Designing a minibinder against an SMI1/KNR4 family protein

An asparagine sits in a loop between two short, acidic stretches of strand, offering an amide that can both donate and accept hydrogen bonds. It lies amid the binding site on our target, an SMI1/KNR4 family protein from Gammaproteobacteria. Nothing here has been assayed: the structures, like the effects on binding, are a model's predictions.

The target sequence, possibly one domain of the protein: MSHIPLLCVKRLLEEMETSAFNPPTDEEIDKAQQELGFAFPSEYITFLKSGYDLGDIPMEALEIANTPSHVNIYEAVENARKYFNLPTSLLPICEDNGDYYCLNQSGEVVFWSHNGATNEKWSGVSAWREEMLAEFNGE

The starting binder, 71 residues in four helices: SRKERQERNKKEFEEFYENLGPKDQELFLYLVKKDDYKRQLYELIDSTDDPESIYNYFMMIRFISFLRNER

Predicted structure:
């Protein structure tokens, strides 16, 4: 690990403004489904309405937002399709190191890497969240 | 596992950053705190035809995301 970049990054991140948390309204969720062309499973809607609750897991959920940001779901979908050939059948819901956890059309969560599809799969958003929490909280 | 991926990312970041030229190191540190870092890096990717630079900009997106998660 480089000592200089890590110290610089910690200082810079201490100065970052934390964003206010705003769950999307039902109207925003309906519009997102139409614009993204994806029917949201109930566990994902619950996750959205919880305010993207990942507890202490160090990953960033994608957000339904009208303004540009590094977590804007509309931007993430556009970029993933353009640069990583993400199929239109997958909806990214959480970003992790430039890769994505995505919903498929059955409501399962899969992991899509910058190299394409992987074999990692979870039965739904709740199971995915539970496993991420278990891995974060350790051995 | 995600934990194993994060351990690899820490090692890969050290190698990546130390192999960047000074100008790209400066760009990386400037972008780390920017909320629009992805948009800026994708714009550079679209406007650049040098494969090494394109690779480095994609890697910056990945490692900035990693570093932001480490708080």
């Amino acid at each position: 690990m480089s000592h200089i970049p890590l110290l610089c990054v910690k200082r810079l991140l201490e100065e970052m403004e934390t964003s206010a948390f705003n769950p999307p309204t039902d109207e925003e969720i309906d519009k997102a489904q139409q614009e993204l062309g994806f029917a949201f499973p109930s566990e994902y809607i619950t996750f959205l309405k919880s305010g993207y609750d990942l507890g202490d897991i160090p990953m960033e959920a994608l957000e339904i937002a009208n303004t540009p940001s590094h977590v804007n779901i509309y931007e993430a979908v556009e970029n993933a399709r353009k640069y990583f050939n993400l199929p239109t059948s997958l909806l990214p819901i959480c970003e992790d190191n430039g890769d994505y956890y995505c919903l498929n059309q059955s409501g399962e969560v899969v992991f899509w890497s910058h190299n394409g599809a992987t074999n990692e799969k979870w039965s739904g958003v709740s199971a995915w969240r539970e496993e991420m929490l278990a891995e974060f909280n350790g051995e | 596992s995600r934990k194993e991926r994060q351990e690899r990312n820490k090692k890969e970041f050290e190698e990546f950053y130390e192999n960047l030229g000074p100008k790209d190191q400066e760009l990386f540190l400037y972008l780390v705190k920017k909320d629009d870092y992805k948009r800026q890096l994708y714009e550079l990717i679209d406007s650049t035809d040098d494969p090494e630079s394109i690779y480095n900009y994609f890697m910056m997106i990945r490692f900035i995301s990693f570093l932001r998660n480490e708080r």

That asparagine is target Asn97, initially met by binder Gln6, Arg62, Ser65 and Phe66. Edits always refer to the binder. Each mutant is compared with the parent, the best design so far, and its edits are kept only if it does better.

We begin with K10L/Y37F/I45F, which is predicted to diminish binding greatly. The model cannot place this mutant reliably. In the parent, binder Tyr37 rests against target His70, Ile45 grazes target Tyr83, and Lys10 has no steady partner. Losing a hydroxyl or adding bulk could matter, but the edits cannot be separated.

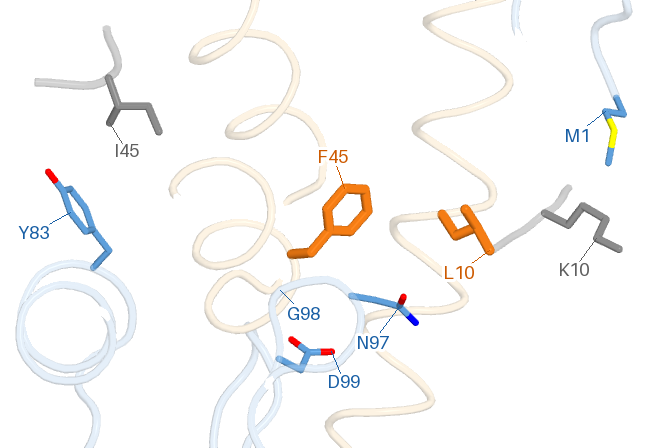
K10L and I45F laid onto the parent's pose near target Tyr83 and Asn97, with old side chains gray, new ones orange and target residues blue. Only one of the repeated predictions is pictured each time, with dashes for its possible hydrogen bonds; a bond that most other predictions lack is treated as absent in the text.

With L29G/D46E/F58M, the modelled interface deteriorates sharply, leaving no dependable pose. Binder Asp46 had a salt bridge to target Lys82 and a hydrogen bond to target Tyr83, and glutamate may be too long for them. Methionine removes a ring lying against target Tyr83 and Phe84, while glycine may loosen helix 2.

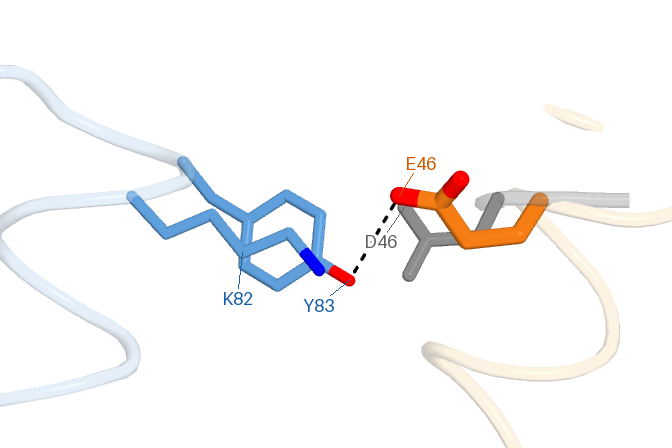
D46E with target Lys82 and Tyr83.

S1K/K10H/S65R is expected to be a much weaker binder. Its position on the target is uncertain. Binder Ser65, in helix 4, hydrogen-bonds to target Glu95 and the Asn97 backbone. Arginine complements the local charge but plausibly cannot fit where serine does; the other two positions make little contact.

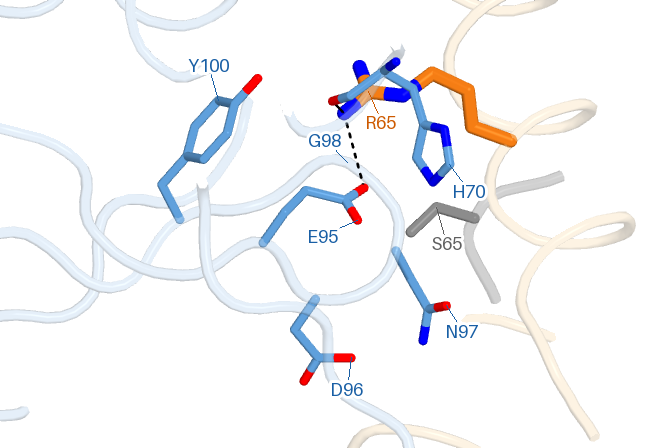
S65R with target Glu95, Asp96 and Asn97.

For F13D/Y17R/R62F, the modelled interaction gets far weaker, and no arrangement is convincing. Binder Arg62 lay against target Asn97 and His114, polar neighbours that may suit phenylalanine poorly. Helix 1 also loses two aromatic rings, which could affect the fold.

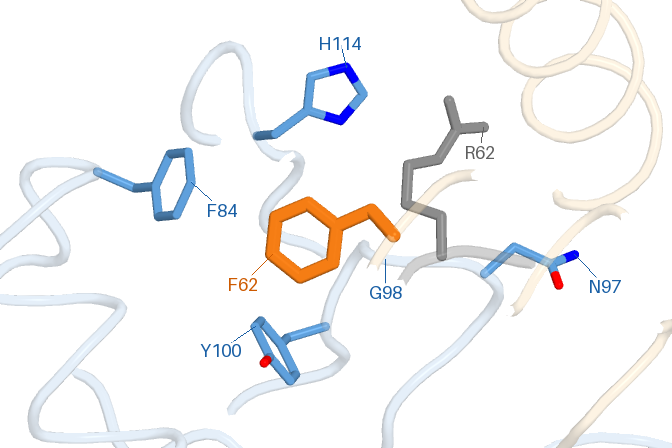
R62F with target Asn97 and His114.

F13D/E14F/F66Y is predicted to diminish binding. Positions 13 and 14 have no steady target contact before or after. Binder residue 66 trades packing on target Asn97 for a hydrogen bond from its own backbone. Despite new contacts elsewhere, binder Asp35 loses its side-chain grip on target Ser69 and His70, suggesting a shifted pose.

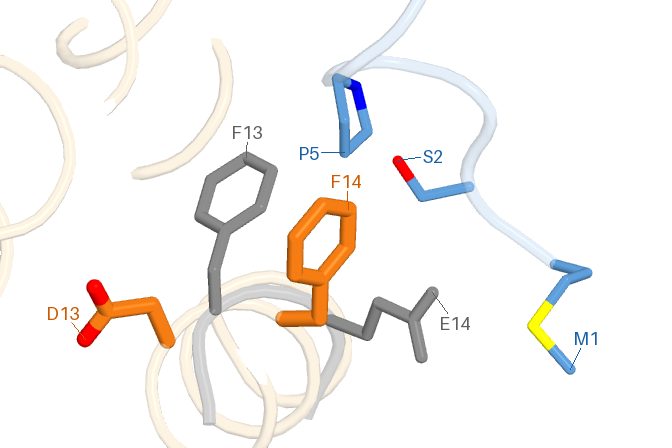
E14F and F13D with target Met1, Ser2 and Pro5.

The modelled interface deteriorates with E18D/K38E/R71H. Binder Lys38, in helix 3, had a salt bridge to target Glu95 and a hydrogen bond to the backbone of target His70. Glutamate keeps neither, and the neighbouring Asp35 loses contacts too. Charge reversal is the likeliest cause, since the other two positions only brushed the target.

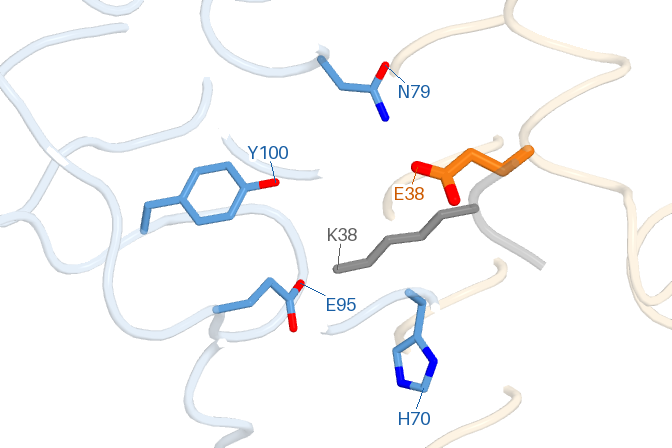
K38E with target His70, Asn79 and Glu95.

N9E/Y42F is predicted to boost binding greatly, and becomes the parent. Binder Phe42 keeps the tyrosine's packing on target Asn79 and Tyr83 and adds Phe84, perhaps settling closer without the hydroxyl. Binder Glu9 turns a glancing touch on target Asn97 into a hydrogen bond, despite the like charge of target Asp99 nearby. Binder Phe13 now reaches target Asn97, and Glu14 and Phe63 reach target Leu6. Either edit, or both, may be responsible.

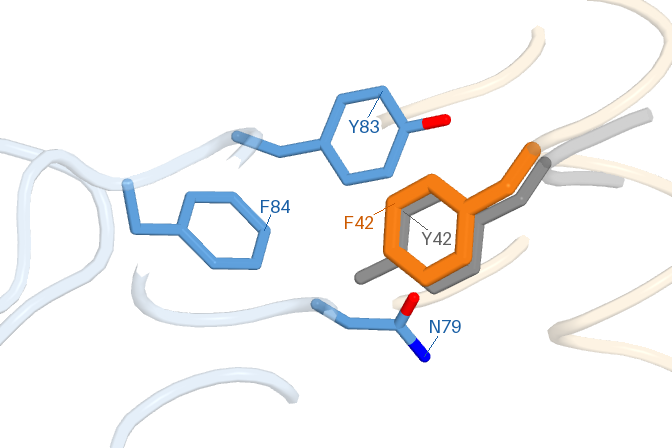
Y42F with target Asn79, Tyr83 and Phe84.

E18I/R62H is expected to be a far weaker binder, with no settled pose. In the new parent, binder Arg62 also hydrogen-bonds to target His114, and histidine may be too short to do so. Binder Glu18 had no regular partner.

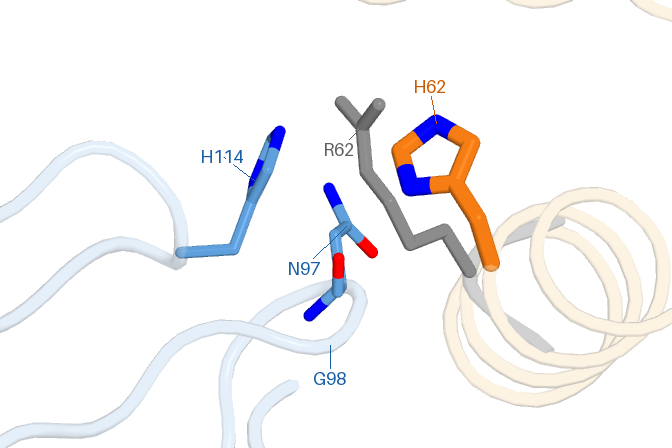
R62H with target Asn97, Gly98 and His114.

With Q6R/F66Y, the modelled interaction gets weaker. Binder Arg6 gives up glutamine's hydrogen bond to target Asn97 for a salt bridge to target Asp96 and a hydrogen bond to the Pro58 backbone. Binder Arg2, which held that backbone, moves toward target Tyr101 and Glu120, so the arginines may compete. Binder Tyr66 stays on target Asn97, adding a backbone hydrogen bond.

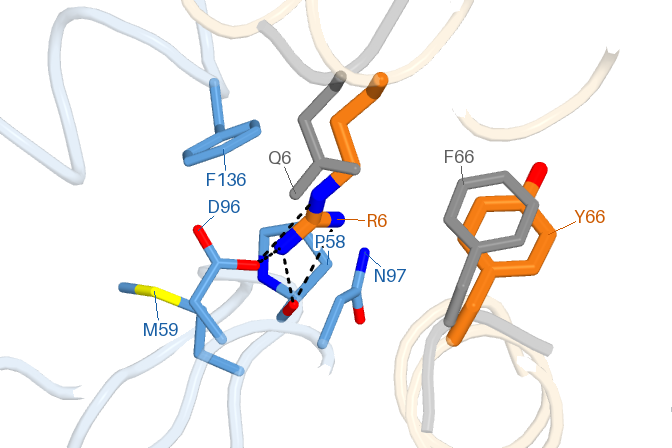
Q6R and F66Y with target Pro58, Asp96 and Asn97.

F42L/F58Y is predicted to be highly damaging. Binder Leu42 no longer reaches target Phe84, and binder Tyr58 exchanges packing on target Tyr83 for a hydrogen bond to its backbone. Binder Asp35 and Lys38 also lose hydrogen bonds to target His70. A new polar bond apparently cannot make up for looser aromatic packing.

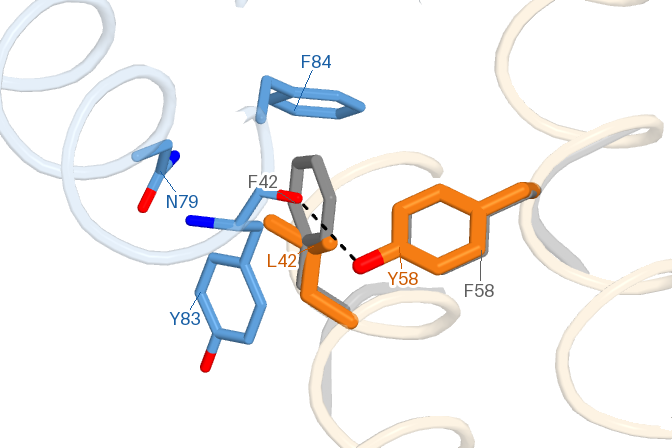
F42L and F58Y with target Asn79, Tyr83 and Phe84.

For K33R/F42R, the modelled interface deteriorates severely, and the binder cannot be located with confidence. Binder Lys33, in a loop, lay on target Leu12 and Met16, and arginine keeps its charge. The harsher change is probably at 42, where a charged group replaces the ring against target Tyr83 and Phe84.

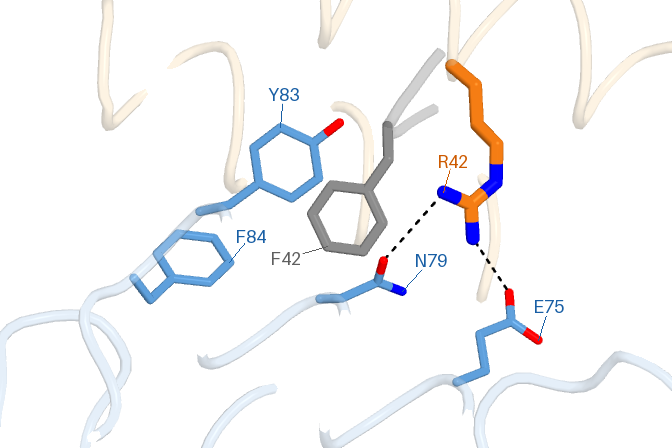
F42R with target Glu75, Tyr83 and Phe84.

E18N/F42V/E70Q is predicted to diminish binding steeply. No trustworthy pose emerges. Binder Glu18 and Glu70 had little contact, so suspicion falls on valine, which is hydrophobic but short and poorly suited to a helix.

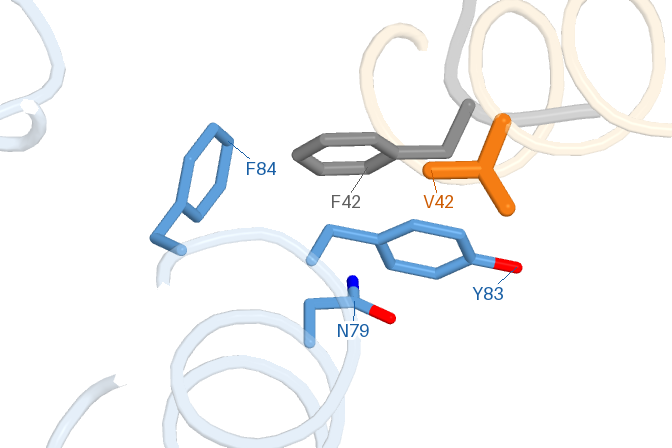
F42V with target Asn79, Tyr83 and Phe84.

R5W/D35N is expected to be a much weaker binder, again without a clear pose. Binder Arg5 formed salt bridges with target Asp96 and Glu120, which tryptophan cannot replace. Asparagine preserves the shape of binder Asp35 but removes its charge beside target His70.

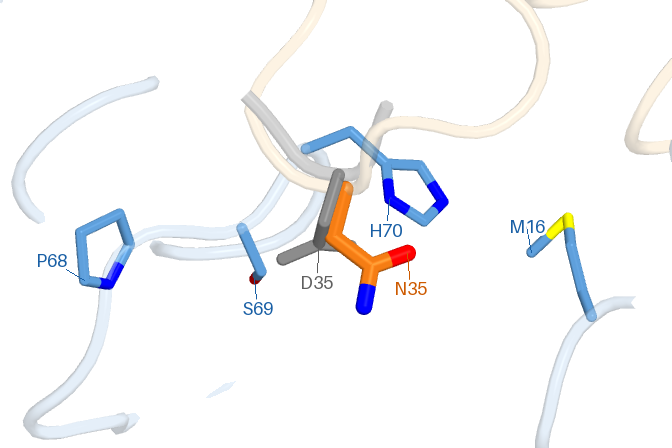
D35N with target Pro68, Ser69 and His70.

With K3M/R62V, the modelled interaction gets far weaker and its geometry is unresolved. Binder Lys3 lay against target Glu135, and methionine lacks its complementary charge. Valine at 62 has no side-chain group to bond with target His114.

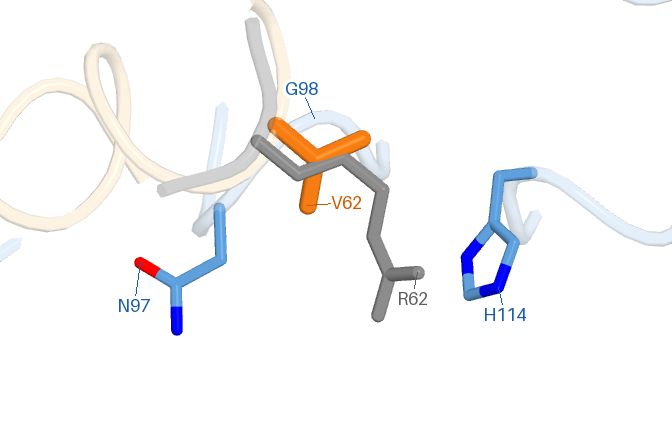
R62V laid onto the parent's pose, with target Asn97 and His114.

E14N/R62Q is predicted to be very damaging. Yet binder Gln62 retains arginine's packing and its hydrogen bond to target His114. Position 14 lets go of target Leu6, Phe13 leaves target Asn97, and Asp35 loosens from target His70. The contacts explain this only partly; arginine's positive charge may matter near the acidic residues around Asn97.

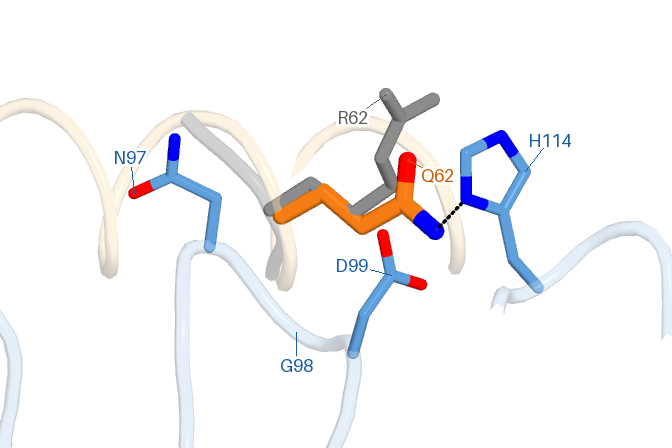
R62Q with target Asn97, Asp99 and His114.

Y17G/E18K/F66Y is expected to be a stronger binder, and its edits are carried forward. The contacts do not show why. Binder residue 17 loses its packing on target Pro5, Gly17 and Lys18 merely skim target Ser2, and Tyr66 lies on target Asn97 as phenylalanine did. Lysine may suit this acidic target. F66Y also appeared in two weaker mutants, so it earns no separate credit.

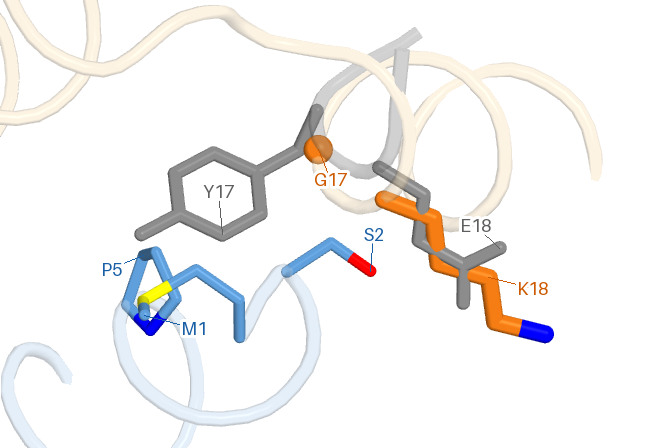
Y17G and E18K with target Met1, Ser2 and Pro5.

With F42V/N69H, the modelled interface deteriorates greatly. Binder His69 adds hydrogen bonds to target Glu60 and the Pro58 backbone, but Val42 retains only target Tyr83, losing Asn79 and Phe84. Binder Arg62 also loses its bond to target His114. The missing ring seems to outweigh the new bonds.

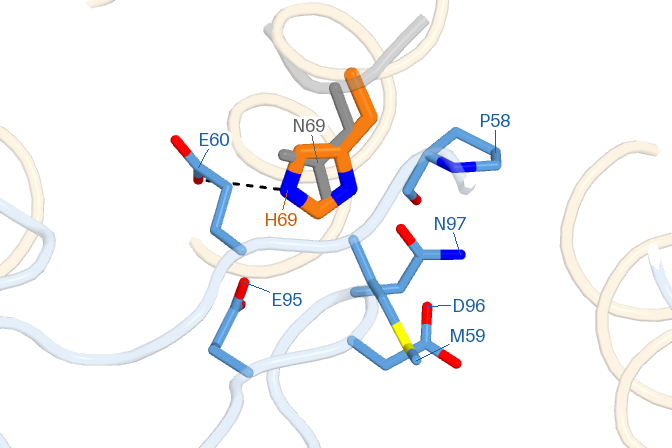
N69H with target Pro58, Met59 and Glu60.

F58W/R62A is predicted to diminish binding drastically, and yields no reliable pose. Tryptophan may crowd target Tyr83 and Phe84, while alanine removes the long side chain that spanned target Asn97 and His114.

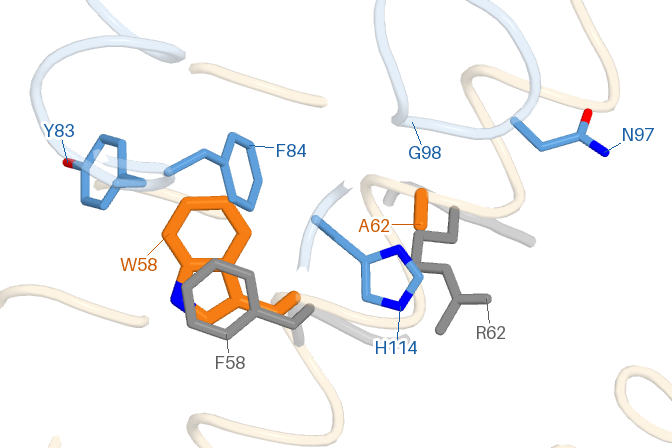
R62A and F58W laid onto the parent's pose, with target Tyr83, Phe84, Asn97 and His114.

The best design overall carries N9E/Y17G/E18K/Y42F/F66Y. It has a confidently modelled interface and is expected to be a far stronger binder than the start.

Its sequence: SRKERQEREKKEFEEFGKNLGPKDQELFLYLVKKDDYKRQLFELIDSTDDPESIYNYFMMIRFISYLRNER

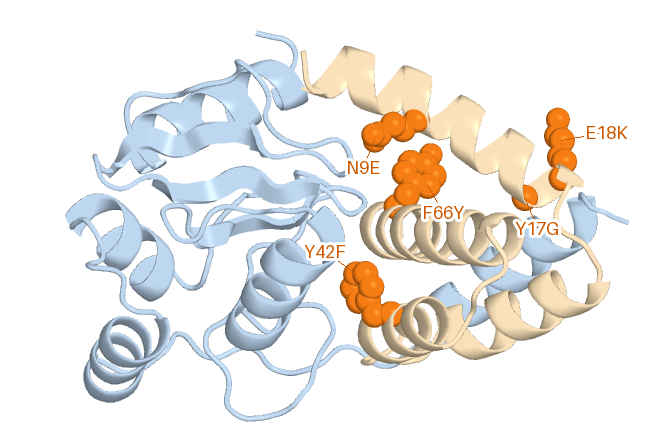
The whole final complex, target pale blue and binder pale orange, with side chains that differ from the start as orange spheres.

What does this target want? Every mutant combines edits, so these preferences are inferred. At target Tyr83 and Phe84, the predictions favor phenylalanine at binder positions 42 and 58, with Asp46 pairing with target Lys82. Around target Asn97, they favor hydrogen-bonding side chains in binder Gln6, Glu9 and the small Ser65, a ring at 66, and Arg62 reaching target His114. The target's acidic Glu95, Asp96 and Glu120 are best met by binder Lys38, Arg2 and Arg5, and its His70 by binder Asp35.

The predictions argue against shrinking or charging position 42, replacing Phe58 or Arg62, enlarging Ser65, reversing the charge at 38, and putting another arginine at 6. They also favor preserving these contacts over adding hydrogen bonds elsewhere at their expense.